Nanobody substitutions against RimM

A methionine on one strand of RimM, the 16S rRNA-processing protein of Gammaproteobacteria, offers its flexible, hydrophobic side chain to the CDR2 region of a designed nanobody. The target sequence may represent just one domain of the protein.

Target: MPQLEEGDYYWKDLMGCQVVTTEGYDLGKVVDMMETGSNDVLVIKANLKDAFGIKERLVPFLDGQVIKKVDLTTRSIEVDWDPGFLTTG

Starting nanobody: DVQLVESGGGSVQAGGSLRLSCAASGRTSDIIIMAWFRQAPGKEREFVVAITPAGGSTSYADSVKGRFTISVDNAKDTVYLQMNSLKPEDTAVYYCAALTYGRRTGKLSNYWGLGTQVTVSS

Predicted complex (target, then binder):
């Protein structure tokens, strides 16, 4: 994991990354990050024709548990996340 | 578990202001995000704003930036939504939501309030 100015690095490098679930669902693109004091939260703008009717998703940056891979070369983030979370319950 | 109770909804003329409150109770130390969503008749529920109570970080939907402000009173486990320069398109039921993370269990859960109606007349 890169260590150079960690907070700035994650902000810059994560903006605009495509977020895809481990099952292959495209959640959308990172448009913002929120600080929690320990783990950040990704704010993801969903695609216009999202299958769940969701416009924005909030995905905690829990490395290992939720965040499975960050590929800064392809600008993609793989997450273990339910695409319908926060719509049903 | 967490319980969320919204208040402060009502009717106002366009250009007016309202202040919503969302009081959280129960296992509130597990809350990592408090958020407001809204749902207009015949439309999908949409994100309005979120705050991380511990970190104080906020994120606003583009449609409300500059008009709405979220804040938190951690002593009361309550978030507030100050809504200024209200427009008819802001008419909706506003729902408070919380995302919790149990550090011992690793479990992520969400909770919703019952909602409060906001009506903006032209």
């Amino acid at each position: 994991m890169p260590q150079l100015e960690e907070g700035d690095y994650y902000w810059k490098d994560l903006m605009g990354c495509q977020v895809v679930t481990t099952e292959g669902y495209d959640l959308g693109k990172v448009v913002d990050m929120m600080e929690t004091g320990s783990n950040d939260v990704l704010v993801i703008k969903a695609n216009l024709k999202d299958a769940f009717g969701i416009k924005e998703r909030l995905v905690p940056f829990l490395d290992g548990q939720v965040i499975k891979k960050v590929d800064l070369t392809t600008r993609s983030i793989e997450v273990d996340w339910d695409p319908g979370f926060l719509t049903t319950g | 578990d967490v319980q969320l109770v919204e208040s402060g909804g009502g009717s106002v003329q366009a250009g007016g202001s309202l202040r919503l409150s969302c009081a959280a109770s129960g296992r509130t130390s597990d809350i990592i995000i408090m958020a407001w969503f809204r749902q207009a008749p015949g439309k999908e529920r949409e994100f309005v704003v979120a705050i991380t109570p511990a970190g104080g970080s906020t994120s606003y939907a583009d449609s409300v930036k500059g008009r709405f402000t979220i804040s938190v009173d951690n002593a009361k486990d309550t978030v507030y939504l100050q809504m200024n320069s209200l427009k008819p398109e802001d008419t909706a039921v506003y729902y408070c939501a919380a995302l919790t993370y149990g550090r011992r269990t690793g479990k992520l859960s969400n909770y919703w309030g019952l909602g409060t109606q906001v009506t903006v007349s032209s």

All structures and binding changes here are computed, and none is measured. Each mutant is made from, and compared with, the best design so far, called the incumbent. Substitutions are always in the nanobody, whose residues are numbered sequentially rather than by an antibody scheme.

Mutant 1. What does Leu108→Asn do in CDR3? Prediction: It binds more weakly in silico, and the starting design remains the incumbent. Leu108 rests against the target's Pro60 and Leu62, whereas the mutant cannot be placed with confidence. A polar amide is probably a poor partner for these nonpolar side chains.

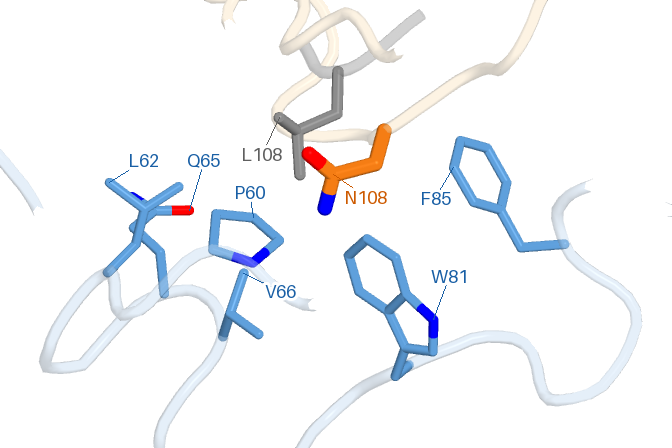
Leu108→Asn near the target's Pro60 and Leu62, with the old side chain gray, the new one orange and target residues blue. Dashes in these pictures mark polar contacts in a single prediction; the discussion ignores those that don't recur across predictions.

Mutant 2. How do Thr52→Leu and Ser59→Tyr in CDR2 fare together with Tyr101→His in CDR3? Prediction: Binding is stronger in the model, and all three are carried forward. Leu52 gives up threonine's contact and backbone hydrogen bond with the target's Glu35, keeps Met34 and Thr36, and reaches Val41. Tyr59 extends beyond the target's Met34 to Asp32 and Val43. His101, like the tyrosine, touches Leu62 and hydrogen-bonds to Gln65. Meanwhile, the nanobody's Leu108 trades the target's Pro60 for Phe85. Broader nonpolar packing may explain the gain, but no single substitution can be credited.

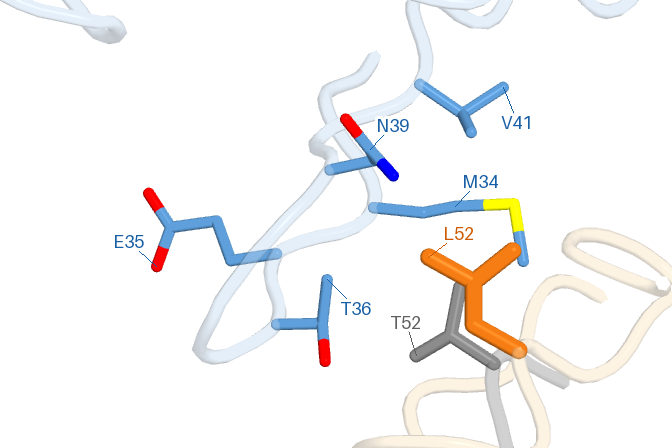
Thr52→Leu beside the target's Met34, Glu35, Thr36 and Val41.

Mutant 3. What follows from Gly55→Asn in CDR2 with Gly106→Asp and Asn110→Thr in CDR3? Prediction: A large predicted loss, with no reliable binding arrangement. In the incumbent, Gly55 grazes the target's Thr36, the backbone of Gly106 hydrogen-bonds to Gln65, and Asn110 lies against Phe85 and Leu86. Replacing glycines can restrict a loop's shape, though any of the three could be responsible.

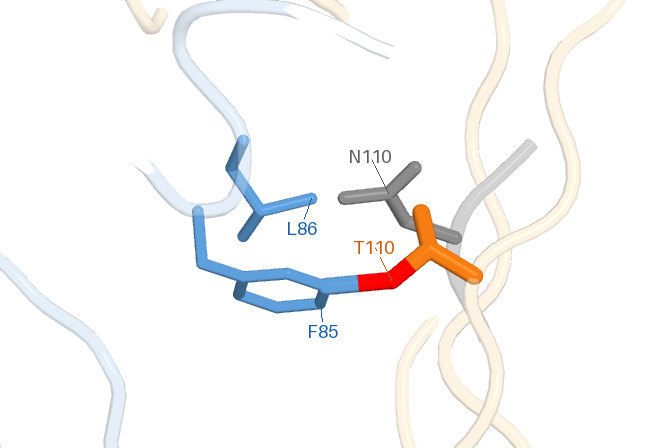
Asn110→Thr beside the target's Phe85 and Leu86.

Mutant 4. How does Ala50→Asp in CDR2 affect binding? Prediction: The mutant underperforms badly in silico and has no dependable placement. Ala50 sets its methyl group against the target's Met34. Aspartate would bring both bulk and charge to that nonpolar contact, probably shedding water without finding a compensating partner.

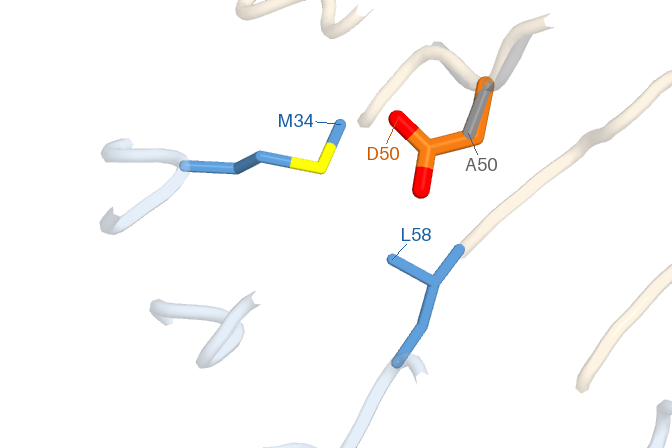
Ala50→Asp near the target's Met34 and Leu58, with the mutant laid onto the earlier design's pose.

Mutant 5. What is the effect of Leu99→Trp in CDR3? Prediction: Predicted binding is far weaker. Leu99 nestles among the target's Pro60, Phe85 and Leu86, while the tryptophan mutant yields no convincing complex. Both side chains are hydrophobic, so the likely difficulty is fitting a broad, rigid indole into the space leucine occupies.

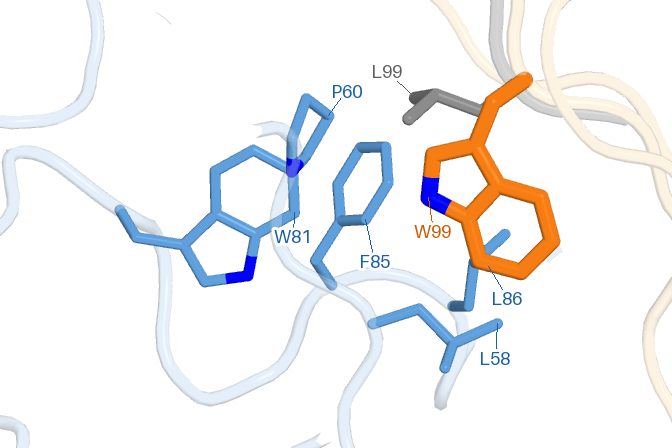
Leu99→Trp among the target's Pro60, Trp81, Phe85 and Leu86.

Mutant 6. How does Leu108→Ile in CDR3 compare with the incumbent? Prediction: Computed binding is essentially unchanged, and Leu108 stays. Isoleucine keeps the contact with the target's Phe85 and exchanges Leu62 for Trp81, while the nanobody's Leu99 shifts from Pro60 to Trp81. Taken with the asparagine result, this suggests that hydrophobic character matters more here than exact branching.

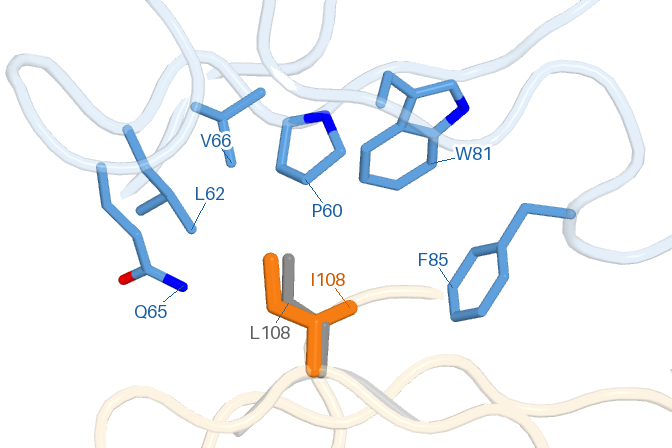
Leu108→Ile near the target's Leu62, Trp81 and Phe85.

Mutant 7. What happens with Gly55→Phe in CDR2? Prediction: The mutant is predicted to bind more weakly and is set aside. The ring makes fuller contact with the target's Thr36 than glycine does, and the nanobody's framework Glu44 now meets the target's Gly53. These added contacts do not explain the loss. The loop may depend on glycine's backbone freedom.

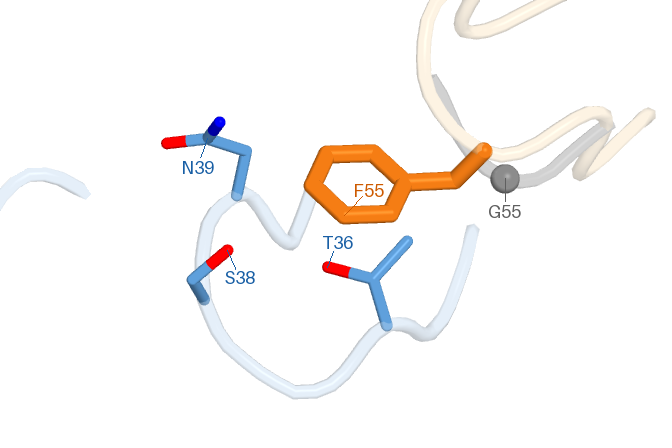
Gly55→Phe near the target's Thr36, Ser38 and Asn39.

Mutant 8. What comes of Ile33→Ala in CDR1 with Ile51→Val and Ala54→Leu in CDR2? Prediction: Modelled binding falls sharply, and the complex becomes uncertain. Ile33 covers the target's Val41 and Leu58, whereas Ile51 only brushes Met34 and Ala54 only brushes Thr36. Shortening Ile33 plausibly leaves a hydrophobic gap, but its effect is not separated from the others.

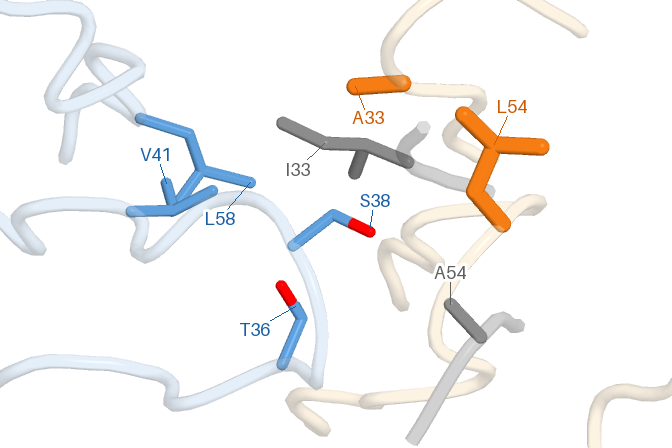
Ile33→Ala and Ala54→Leu near the target's Thr36, Val41 and Leu58.

Mutant 9. Where does Tyr59→His in CDR2 leave the design? Prediction: It performs about as well in silico, so Tyr59 is retained. Histidine preserves the packing against the target's Met34 and Val43, hydrogen-bonds to Asp32, which tyrosine simply rests against, and also bonds to Glu56. The new bonds may only repay the cost of displacing water, leaving either ring a reasonable fit.

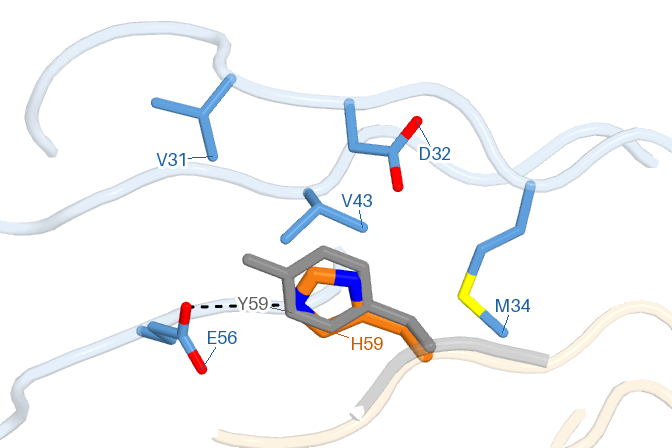
Tyr59→His among the target's Asp32, Met34, Val43 and Glu56.

Mutant 10. How does the design respond to Ser57→Asp in CDR2? Prediction: A steep predicted loss, leaving no trustworthy pose. Ser57 touches the target's Met34 and hydrogen-bonds to the backbone of Glu35. Aspartate is larger, normally cannot donate a side-chain hydrogen bond, and would put negative charge near that glutamate. Each could contribute.

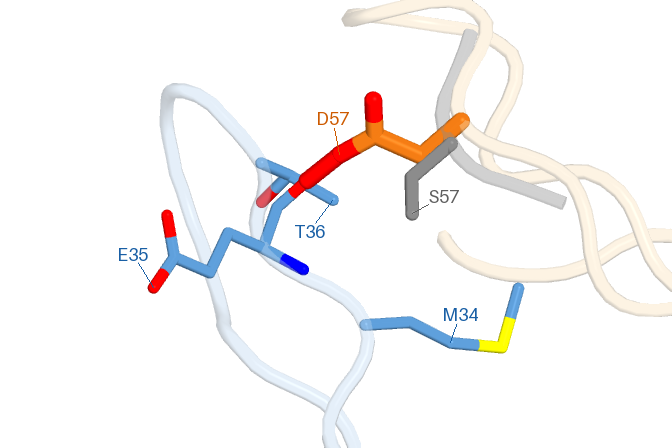
Ser57→Asp beside the target's Met34, Glu35 and Thr36.

Mutant 11. What does Asn110→Asp do in CDR3? Prediction: The mutant is predicted to bind more tightly and becomes the incumbent. Asparagine lies against the target's Phe85 and Leu86; aspartate keeps Phe85 and hydrogen-bonds to the Leu86 backbone. In the nanobody's framework, Phe37, Glu44 and Arg45 pick up the target's Ile54, Gly53 and Thr88, respectively, although Leu108 loses touch with the target's Leu62. A carboxylate is a good acceptor for a backbone NH and may help settle this end of the interface.

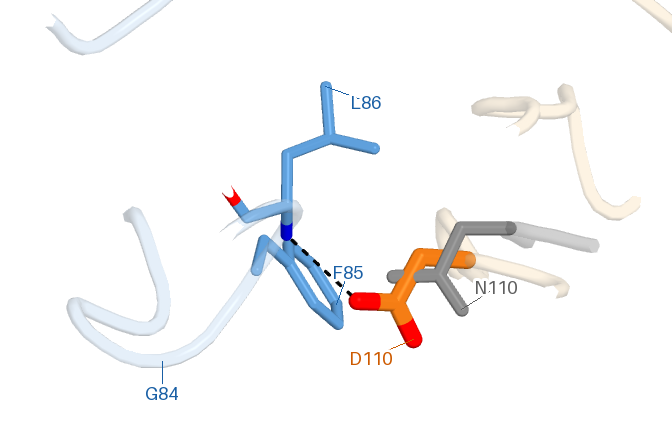
Asn110→Asp beside the target's Gly84, Phe85 and Leu86.

Mutant 12. What is the result of Ala50→Gly in CDR2? Prediction: It outperforms the incumbent by a wide margin in silico and takes its place. Alanine presses on the target's Met34, while glycine only skims Met34 and Leu58, so added contact cannot be the explanation. Removing the methyl group may relieve crowding, which would also fit the heavy predicted loss with the larger aspartate.

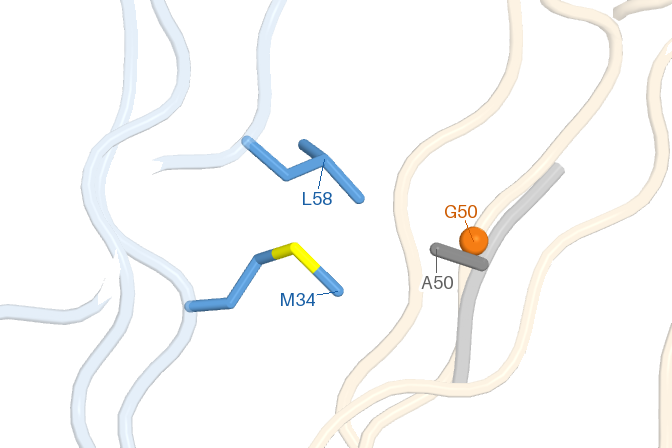
Ala50→Gly near the target's Met34 and Leu58.

Mutant 13. How does Leu52→Phe in CDR2 fare? Prediction: The mutant is expected to bind much more weakly, and its position on the target is unresolved. Leu52 fits against the target's Met34, Thr36 and Val41. That space has accommodated threonine and leucine, but may be too tight for a flat aromatic ring.

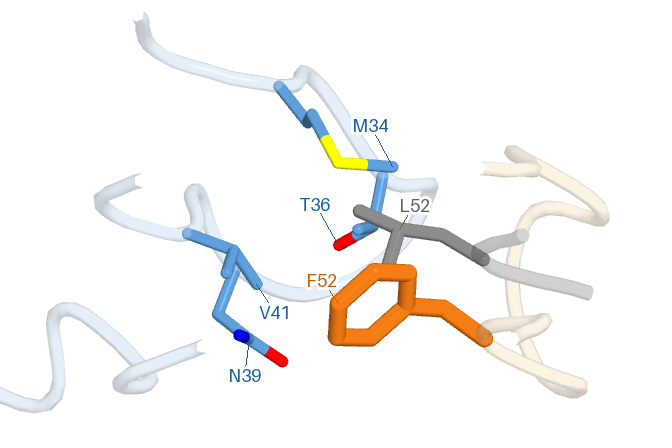
Leu52→Phe among the target's Met34, Thr36 and Val41.

Mutant 14. What happens when Leu52→Asn and Thr58→Ile in CDR2 join Asp110→Val in CDR3? Prediction: Computed binding is much weaker, with no credible docked structure. Asn52 would make the contact with the target's Met34 and Val41 polar, and the Val110 side chain could not reproduce aspartate's bond to the Leu86 backbone. Thr58 has only a glancing contact with the target's Met34. The loss cannot be assigned to one change.

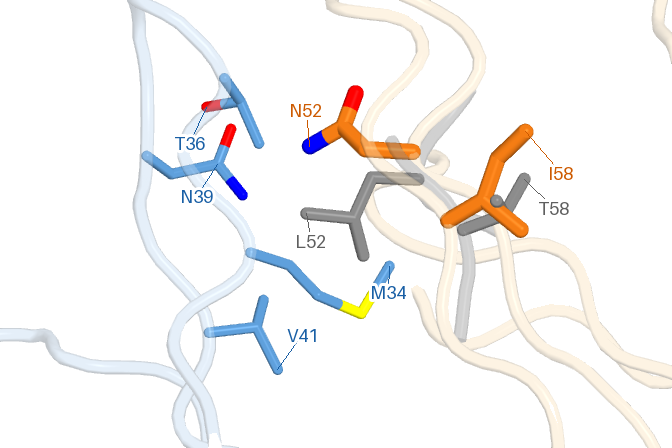
Leu52→Asn and Thr58→Ile near the target's Met34, Thr36 and Val41.

Mutant 15. What is the combined effect of Ile32→Val in CDR1, Ile51→Leu in CDR2 and Leu108→Thr in CDR3? Prediction: The predicted loss is large, and no binding mode is well supported. Ile32 contacts the target's Pro60, Ile51 hardly reaches Met34, and Leu108 by now leans on Trp81. Shorter side chains at 32 and 108 could thin the hydrophobic packing, although these substitutions are only assessed together.

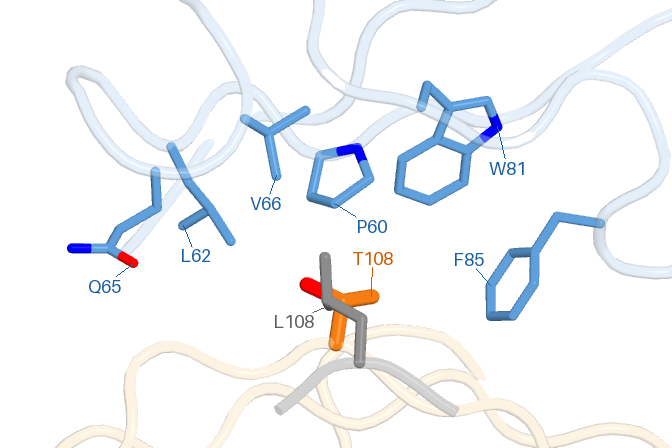
Leu108→Thr near the target's Pro60, Trp81 and Phe85.

Mutant 16. How do Ile33→Leu in CDR1, Gly55→Pro in CDR2 and Leu108→Lys in CDR3 perform together? Prediction: They underperform severely in silico, leaving the pose in doubt. Leucine would reshape Ile33's fit against the target's Val41, Leu58 and Leu86. Proline would constrain the loop near Thr36, and lysine would bring charge to the nonpolar patch at Trp81. Which matters most is unknown.

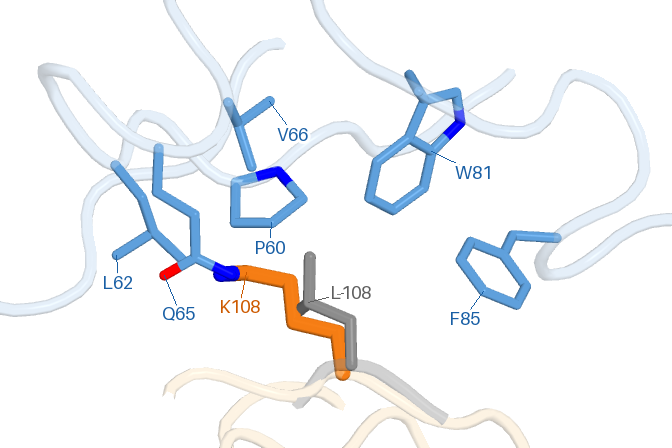
Leu108→Lys near the target's Pro60, Trp81 and Phe85, with the mutant laid onto the earlier design's pose.

Mutant 17. What does Ser57→Asn do in CDR2? Prediction: Predicted binding is weaker, and Ser57 stays. Asparagine keeps the contact with the target's Met34 and the hydrogen bond to the Glu35 backbone, and adds packing against Glu35 and Thr36. The nanobody's Leu99 also regains the target's Phe85. The contacts do not account for the loss, but asparagine and aspartate together suggest a preference for a small residue, with negative charge an extra penalty.

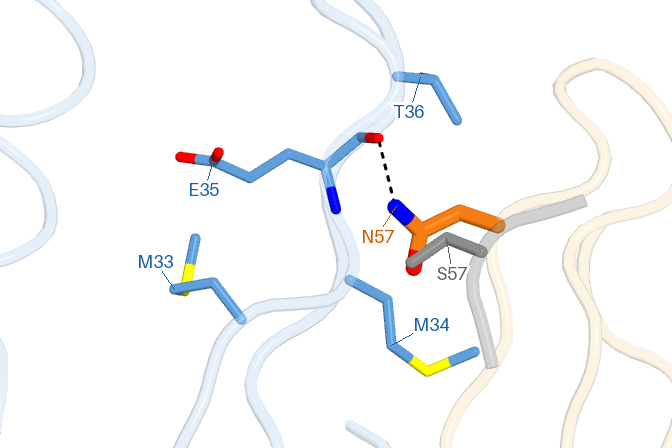
Ser57→Asn beside the target's Met34, Glu35 and Thr36.

The best design overall is mutant 12, which carries Ala50→Gly, Thr52→Leu, Ser59→Tyr, Tyr101→His and Asn110→Asp. It is predicted to bind far more tightly than the starting nanobody, and its interface is modelled with confidence.

Final nanobody: DVQLVESGGGSVQAGGSLRLSCAASGRTSDIIIMAWFRQAPGKEREFVVGILPAGGSTYYADSVKGRFTISVDNAKDTVYLQMNSLKPEDTAVYYCAALTHGRRTGKLSDYWGLGTQVTVSS

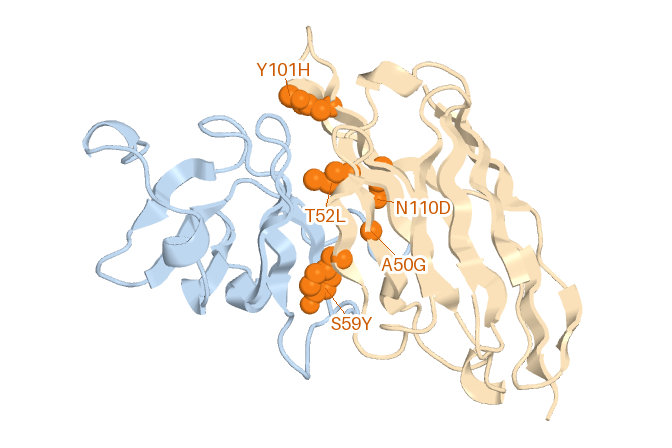
The whole final complex, with the target pale blue, the nanobody pale orange and side chains that differ from the start as orange spheres.

What does this target want from a binder? Around its Met34, the predictions favor a close but uncrowded fit: glycine at nanobody position 50, a small, uncharged serine at 57 bonding to the Glu35 backbone, and tyrosine or histidine at 59 reaching Val43. Leucine at 52 suits the space by Val41, though it arrives only in combination, and glycine is preferred over phenylalanine at 55.

Across the target's Val41, Leu58, Pro60, Trp81 and Leu86, the predictions favor medium-sized aliphatic side chains: Leu99, leucine or isoleucine at 108, and the original Ile32 and Ile33, which are never varied alone. The framework's Phe37, Phe47 and Trp112 extend this packing. Among polar contacts, aspartate is favored at 110 for the target's Leu86 backbone, while His101 and the Gly106 backbone hydrogen-bond to the target's Gln65.

The predictions argue against bulky aromatics at 52 and 99, aspartate at 50 and 57, and a polar side chain such as asparagine at 108. Extra contacts alone are no sign of tighter predicted binding.